Client: The target is large ribosomal subunit protein bL25 from Chlamydia abortus: MELVVTSRETDKKSLLKKIRQTGGIPAVIYSGGKSLANIVVDAHVFSKFLSSLESGALSSTIFSLSYEGRTIKALVKDIQYHVTSYRVIHLDFEELIEDRDVKLKIPIRCINAVDCVGVKLGGSLRQVIRALRVVCKPKDIVPYLELDVRSLGLSQTRKLSDIQIPAGLRPITPLKEVAVTVSRR

The starting design is a 71-residue minibinder: NRRLFRLLERIYEDGIYVVDNVEEVIRRLVENADEEDRERLREILERWRRSLGDDEEEVRRVIEKYLRILQ

Here is the predicted structure of the unmutated complex.
């Protein structure tokens, strides 16, 4: 996802409020645990992108930030929302540095659910864990992980260990945890 | 409360948030909840609690606080 961003001054409450009133989101780019840049993101552009994303896909989305004539690749680290207008009021980005580990949540997609034995028998497929926490290099980031539920019967489960995990991803969450179950109606 | 539940579900599903901001959303939902809303909120928070890792203790404390309140 490409975003054109502009620099901003940091510290004044009135300036942040004015940024938001004029259609911007105050944001920060972090690199190596330190603040690299204070920026403004176009609120309309970001909100439209969020509306187009599949549920849970944001955490594994790589952004290309066009900042002062250069491109910074980043993940969204933190978001704050306004609780009455539901608008994004602040963003933190974490720069992806080649050859440095990054920690993220990668969404889990159940595949072959239409063929699921337990569902055909009248059960309901319930996904308990929706993402796997991993450590990896930026080059190894994938948008999602697949979990096959075709052979899952009534009252049976699939664990995180049943996921086909690509090389380069190192799971943080214990793989013994239950990810999906089929429960009776 | 429909829009606020939708916000909470987005936060949960994306897994990207500031904990104080999550607590603000949950608190506002609790303050405005009818019985149906309270049950829906309880279900969301219970599901979220089950998905948390050991390194997510700060948000776990908030979730457990509000689960006790919703009892």
């Amino acid at each position: 996802m490409e975003l054109v961003v502009t620099s901003r001054e940091t510290d004044k409450k009135s300036l942040l409020k004015k940024i938001r009133q004029t259609g911007g989101i105050p944001a920060v780019i972090y690199s190596g645990g330190k603040s690299l840049a204070n920026i403004v993101v176009d609120a309309h552009v970001f909100s439209k992108f969020l509306s187009s994303l599949e549920s849970g896909a944001l955490s594994s989305t790589i952004f290309s930030l066009s900042y002062e004539g250069r491109t910074i690749k980043a993940l969204v680290k933190d978001i704050q929302y306004h609780v009455t207008s539901y608008r994004v009021i602040h963003l933190d980005f974490e720069e992806l540095i080649e050859d440095r580990d990054v920690k993220l949540k990668i969404p889990i997609r159940c595949i072959n659910a239409v063929d699921c034995v337990g569902v055909k028998l009248g059960g309901s497929l319930r996904q308990v864990i929706r993402a796997l926490r991993v450590v990896c290099k930026p080059k190894d980031i994938v948008p999602y992980l697949e979990l096959d539920v075709r052979s899952l019967g009534l009252s049976q489960t699939r664990k995180l260990s049943d996921i086909q995990i690509p090389a380069g991803l190192r799971p943080i969450t214990p793989l013994k945890e239950v990810a999906v179950t089929v429960s009776r109606r | 409360n429909r829009r606020l539940f939708r916000l909470l579900e987005r936060i949960y599903e994306d897994g990207i948030y500031v904990v104080d901001n999550v607590e603000e959303v949950i608190r506002r939902l609790v303050e405005n909840a009818d019985e149906e809303d309270r049950e829906r909120l309880r279900e969301i928070l219970e599901r979220w609690r089950r998905s948390l890792g050991d390194d997510e203790e700060e948000v776990r404390r908030v979730i457990e606080k509000y689960l006790r309140i919703l009892q």

What does the site look like?

Consultant: Binder loop residues I16 and V18 lie along the target strand spanning V76 to Y81, with V18 pairing backbone to backbone with target I79. The binder's first helix touches target L50, S55, L58, Y81, Y86 and R130, and its second meets target Q80, Y81 and V83. Binder D55 and E56 form salt bridges to target K103, K105 and R133. Every structure and outcome here is computed, not measured.

Client: Gain, loss or no change from L4→V/E13→S?

Consultant: No predicted change, so the starting design remains the reference. In the first helix, valine still touches target Y86, and serine keeps the hydrogen bond to target S55. The smaller side chains seem sufficient for both jobs.

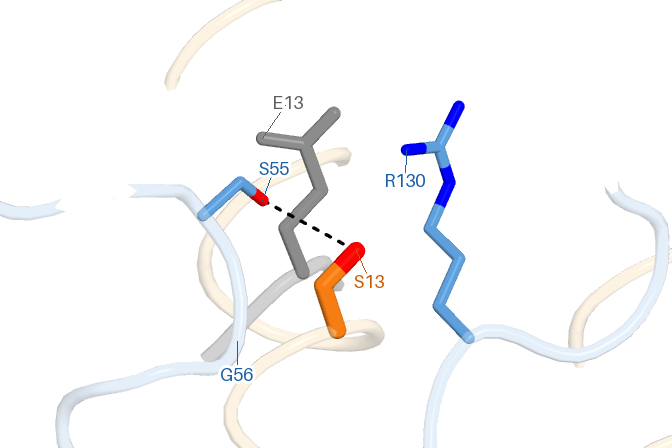
E13→S beside target S55, G56 and R130, with the old side chain gray, the new one orange and target residues blue. Only one of the repeated predictions is pictured each time, with dashes for its possible hydrogen bonds; the discussion ignores those that don't recur across predictions.

Client: Does the D14→Q/V25→Y candidate gain or lose affinity against the reference?

Consultant: It loses a great deal of predicted affinity. Binder residue 14 leaves target L58 to hydrogen-bond with Y81, while the second-helix tyrosine reaches the backbone of target Y81 and H82. Binder R10 loses its hold on target L50, so the new bonds may come at the expense of the original fit.

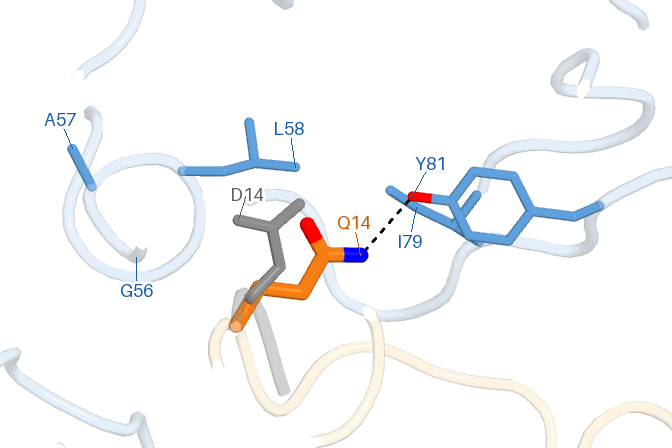
D14→Q near target L58, I79 and Y81.

Client: Should D14→W/E24→M/D55→W be considered a downgrade?

Consultant: Yes, a large predicted downgrade. Both tryptophans find new packing, but binder residue 55 gives up its salt bridges to target K103 and R133, and methionine only grazes target V83. The backbone pairing with target I79 also goes. Added hydrophobic bulk apparently cannot replace those polar links.

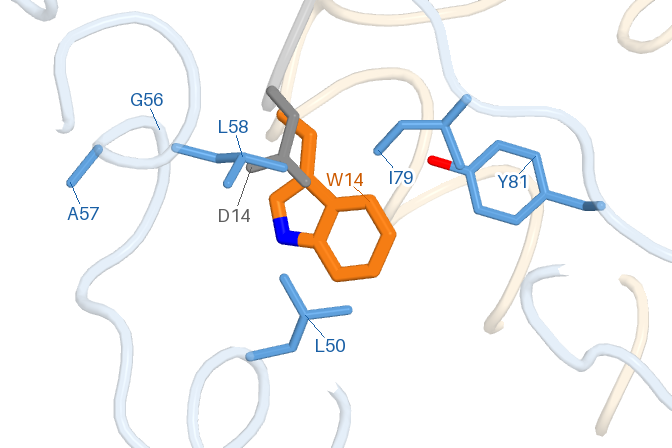
D14→W among target L50, L58 and Y81.

Client: Is L7→F/E13→R a gain, a loss or neither?

Consultant: A predicted loss. Phenylalanine touches target Y81 and Y86 as leucine does. Arginine keeps the bond to target S55 but brings positive charge close to target R130, and binder R10 releases target L50. Repulsion, ring bulk or both could be responsible.

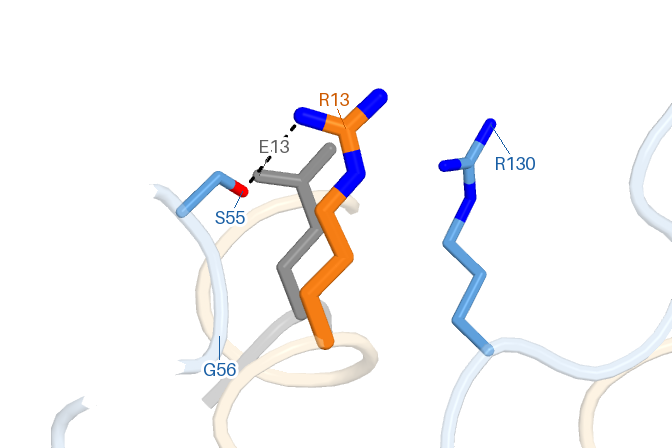
E13→R with target S55, G56 and R130.

Client: Explain whether R10→M/D55→E gains or loses affinity.

Consultant: It is predicted to lose affinity. Methionine rests on target Y81 and cannot supply arginine's hydrogen bond to the target L50 backbone. The longer loop acid keeps the salt bridge to target R133 but loses K103, and the backbone pairing with target I79 disappears.

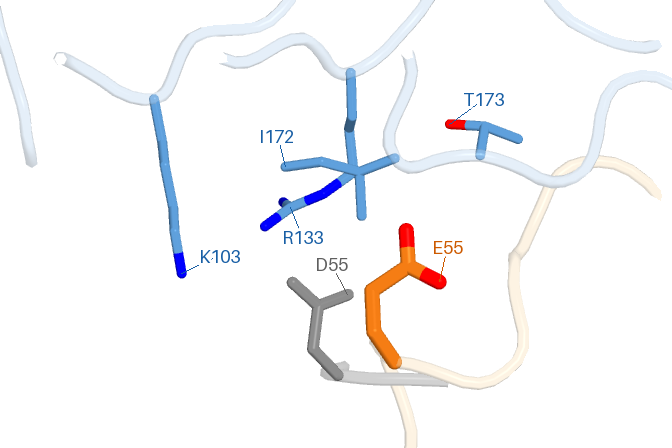
D55→E near target K103, R133 and I172.

Client: Would L7→F/V18→S be a step down from the reference?

Consultant: Yes, in the predictions. Serine preserves the backbone bond to target I79 but loses valine's contact with target D78. Phenylalanine stays against both target tyrosines, yet binder R10 and I11 lose target L50 and Y81 respectively, suggesting that the ring disturbs its helix neighbours.

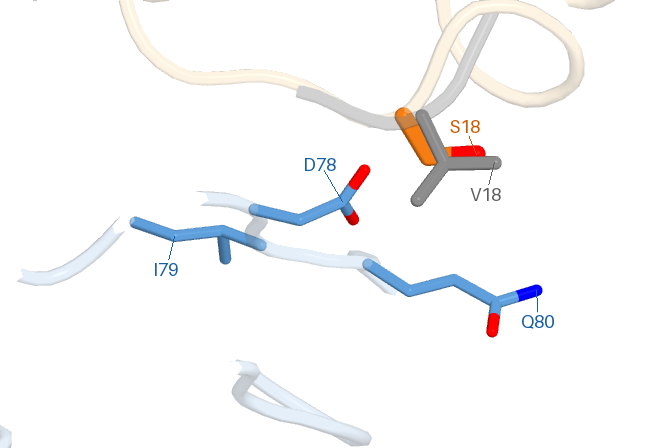
V18→S along target D78, I79 and Q80.

Client: Gain, loss or no change from I16→V/V18→N?

Consultant: A predicted gain, and this candidate becomes the reference. Valine keeps isoleucine's contacts with target L58, S59, V76, D78 and I79 and adds K77. Asparagine retains the backbone pairing and adds a hydrogen bond to target D78. The loop may sit more snugly on this partly polar strand, though neither edit can be credited alone.

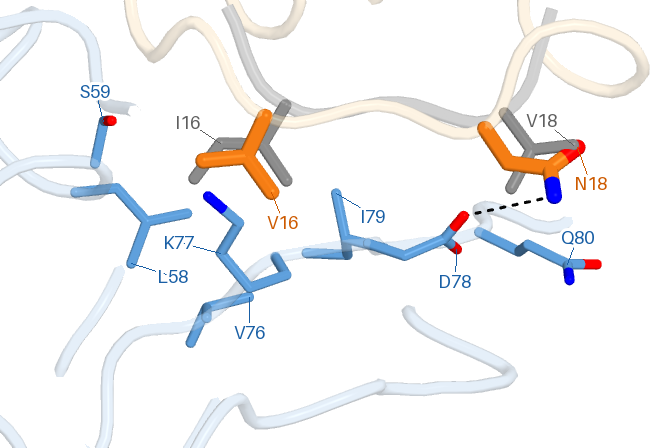
I16→V/V18→N against target L58, S59 and V76 through Q80.

Client: Does N21→W/G53→Y raise or lower affinity?

Consultant: It lowers predicted affinity sharply. In the reference, binder N21 lies against target Q80 and bonds to the Y81 backbone, while loop residue G53 skims target R133, I172 and T173. The candidate cannot be placed reliably, so crowding by the two large rings is only a guess.

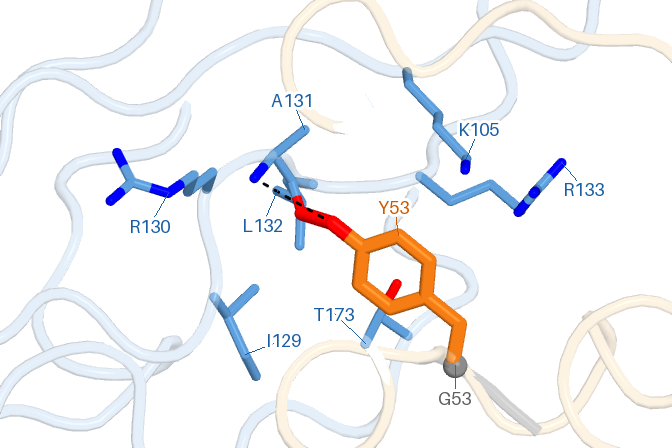
G53→Y, with the old binder laid onto the new pose, near target K105, R133 and T173.

Client: Should we regard L7→F/Y17→F as a downgrade?

Consultant: Yes, a predicted downgrade. Binder residue 17 hardly meets the target strand with or without its hydroxyl. Binder F7 keeps target Y81 and Y86, but R10 and I11 again lose their target contacts. All three candidates with F7 fare worse, which casts suspicion on it without isolating it.

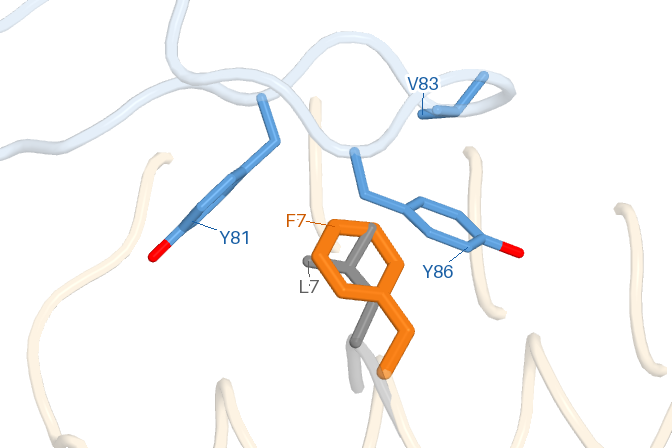
L7→F beside target Y81, V83 and Y86.

Client: Any gain or loss from Y17→H/R47→Q?

Consultant: No change is predicted, and the reference stays. Histidine remains peripheral. In the third helix, glutamine removes a positive charge near target R126 and R130 and bonds to the Q127 backbone. That may be offset by binder R10 and Y12 losing hydrogen bonds to target L50 and V128.

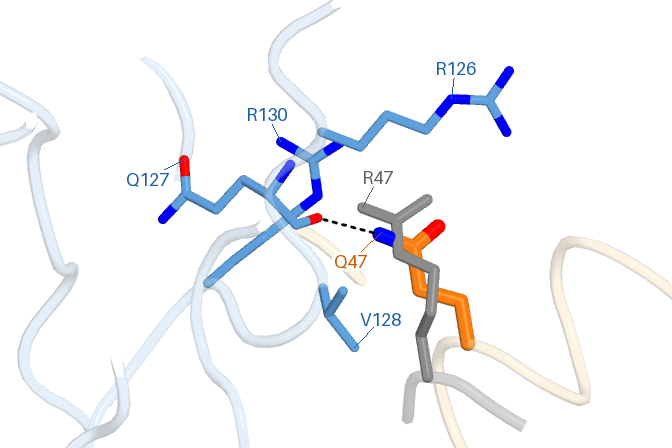
R47→Q near target R126, Q127 and R130.

Client: Explain whether I11→Y/V16→L/N21→T gains or loses affinity.

Consultant: Its modelled affinity falls steeply. Leucine in the loop loses target D78 and I79, and threonine loses asparagine's bond to the target Y81 backbone. The first-helix tyrosine bonds to that backbone instead, but apparently cannot make up for the reduced contact along the strand.

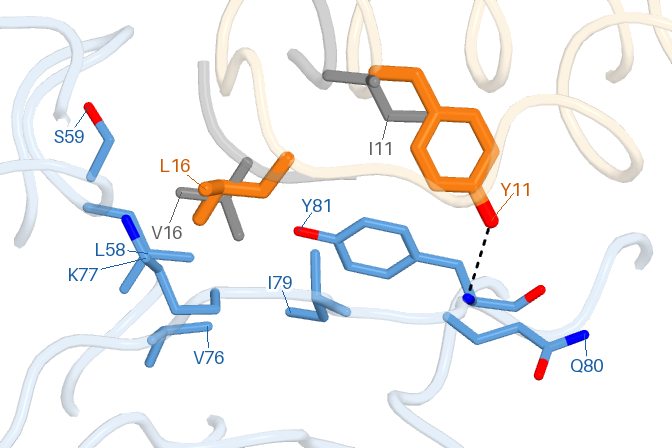
V16→L/I11→Y with target L58, V76, I79 and Y81.

Client: Is V16→I/N21→Q a downgrade from the reference?

Consultant: Yes, a computed downgrade. Both residues keep their target partners, so their contacts do not explain it. Each is one carbon larger, which might shift the binder: its R3 stops packing against target Y86, and its R10 leaves target L50.

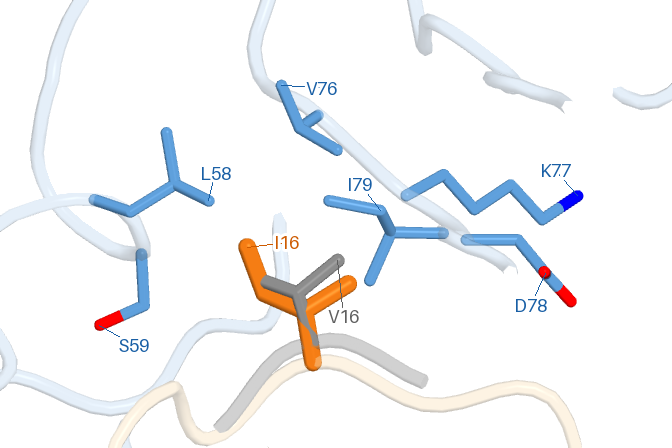
V16→I against target L58, S59 and V76 through I79.

Client: Gain, loss or no change from N18→V/V25→I?

Consultant: No predicted change, so neither edit is kept. Valine gives up the hydrogen bond to target D78 and contact with Q80 but still pairs with I79, while isoleucine only brushes target V83. The asparagine side-chain bond therefore looks dispensable.

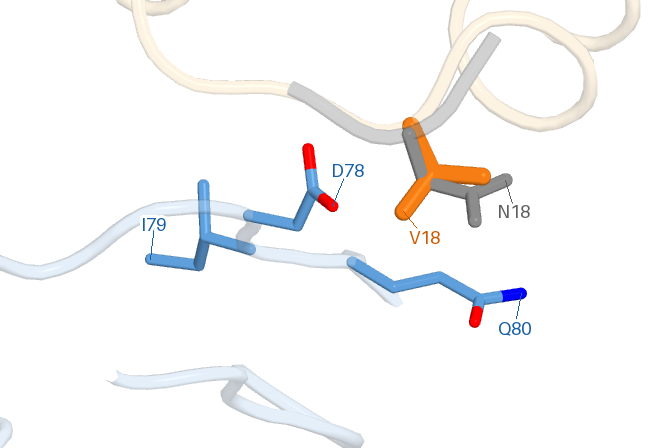
N18→V along target D78, I79 and Q80.

Client: Does affinity rise or fall with D14→M/N21→H/E56→A?

Consultant: It is predicted to fall a long way. Methionine still touches target L58, and histidine keeps the bond to the target Y81 backbone. Alanine, however, removes the loop's salt bridge to target K105, and binder R10 loses target L50. The missing charge is one plausible cause among three edits.

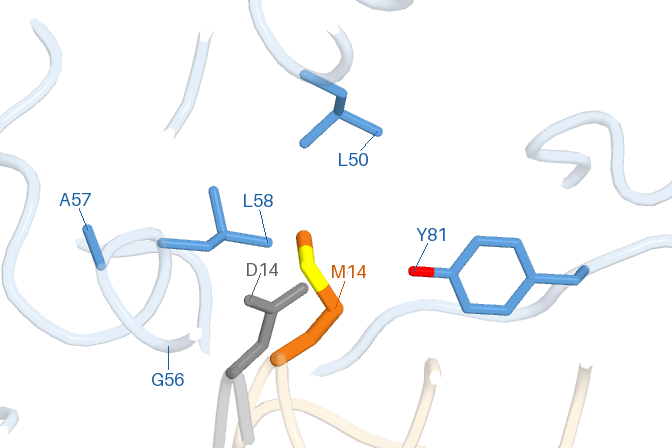
D14→M among target L50, L58 and Y81.

Client: Would you call R3→K/N18→T a downgrade?

Consultant: No, essentially a lateral move in the predictions, and the reference stands. Lysine lies against target Y86 as arginine does. Threonine keeps the backbone pairing and hydrogen-bonds to target Q80 instead of D78, a seemingly even trade.

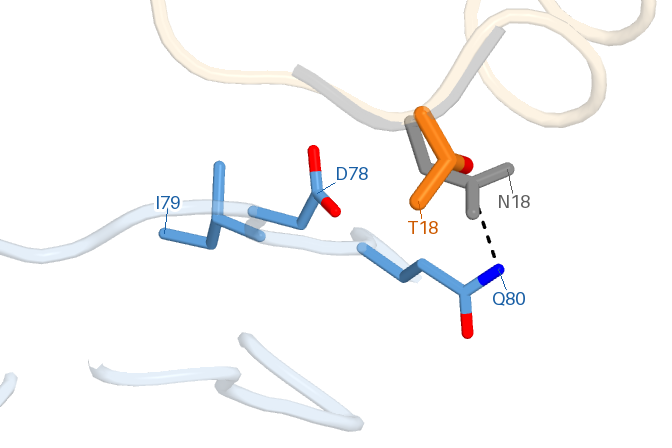
N18→T beside target D78, I79 and Q80.

Client: And R3→K/N18→P/R50→I: gain, loss or no change?

Consultant: A large predicted loss. Proline has no backbone NH to donate, and both the pairing with target I79 and the bond to D78 vanish. Lysine keeps target Y86, and the third-helix isoleucine adds contact with target I129. Proline is the likeliest culprit, although it is not tested alone.

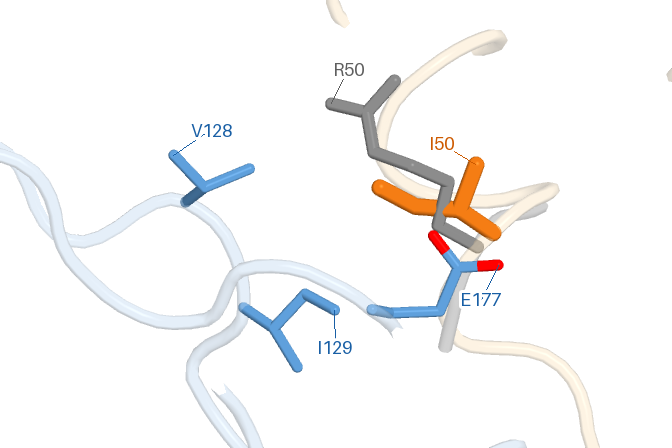
R50→I near target V128, I129 and E177.

Client: Explain whether F5→I/V19→T/S51→N gains or loses affinity.

Consultant: It gains predicted affinity and becomes the reference. In the third helix, asparagine exchanges serine's contacts with target I129 and T173 for a hydrogen bond to the target V128 backbone. The backbones of binder E13 and G15 also gain bonds to target R130 and K105. Binder residues 5 and 19 make no lasting target contact, but could contribute indirectly.

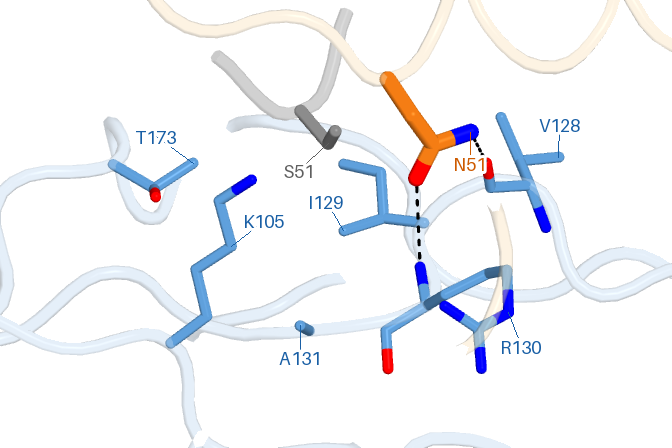
S51→N with target V128, I129, R130 and T173.

Client: Should R10→I/Y12→E/N51→F count as a downgrade?

Consultant: Yes, a slight predicted one. Isoleucine loses the bond to target L50, and phenylalanine trades the bond to target V128 for packing along V128 to R130 and a backbone bond to R133. Binder D55 also loses target K103. The new glutamate forms a salt bridge with target R130, perhaps softening those losses.

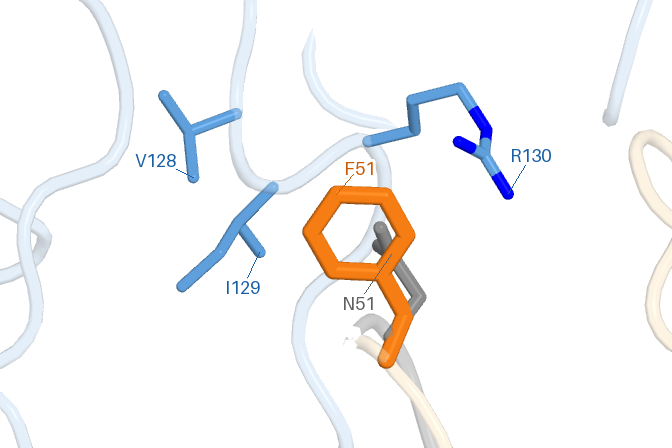
N51→F against target V128, I129 and R130.

Client: Gain, loss or no change from R2→E/V25→I?

Consultant: A slight predicted gain, and both edits are kept. Binder residue 2 has no stable target contact, and residue 25 still only skims target V83. Binder L7 regains target Y86, but the edited residues' own contacts offer no explanation.

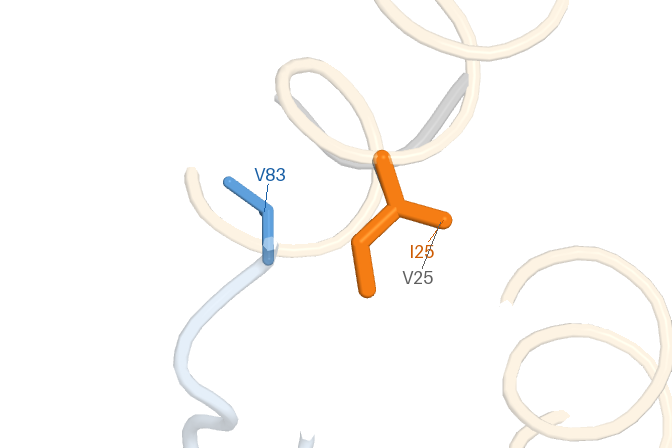
V25→I near target V83.

Client: Which design is best overall?

Consultant: The one carrying R2→E/F5→I/I16→V/V18→N/V19→T/V25→I/S51→N. It is predicted to be far better than the start, with a confidently modelled interface.

Its sequence is: NERLIRLLERIYEDGVYNTDNVEEIIRRLVENADEEDRERLREILERWRRNLGDDEEEVRRVIEKYLRILQ

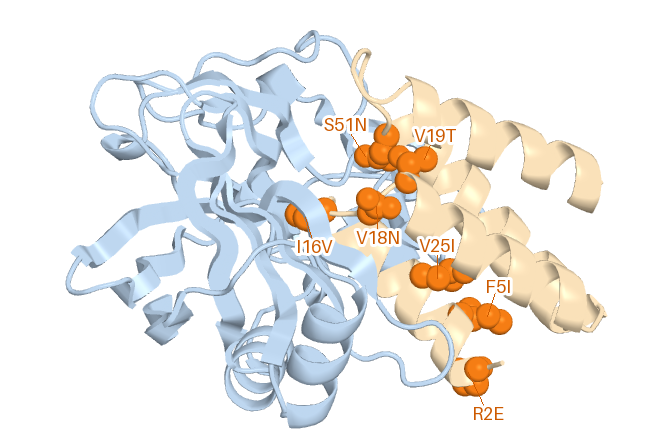
The whole final complex, with the target pale blue, the binder pale orange and side chains that differ from the start as orange spheres.

Client: What does this target want from a binder?

Consultant: The predictions favor a loop fitted closely to the target strand from V76 to Y81. That means a compact valine at binder position 16, a residue at 18 that preserves backbone pairing with target I79, such as asparagine, valine or threonine, and asparagine at 21 to reach the target Y81 backbone.

Around that core, they favor aliphatic binder L7 and I11 against the target tyrosines, binder D14 beside target L58, and hydrogen-bonding side chains at binder 10, 13 and 51 for target L50, S55 and V128. The L50 bond is missing in many poorer candidates, though also in a neutral one. Acidic binder D55 and E56 complement target K103, K105 and R133.

Since the edits come in groups, the warnings are inferences. The predictions argue against proline at binder 18, phenylalanine at 7, arginine at 13, larger side chains at 14 or 16, replacing N21, and removing the acids at 55 and 56.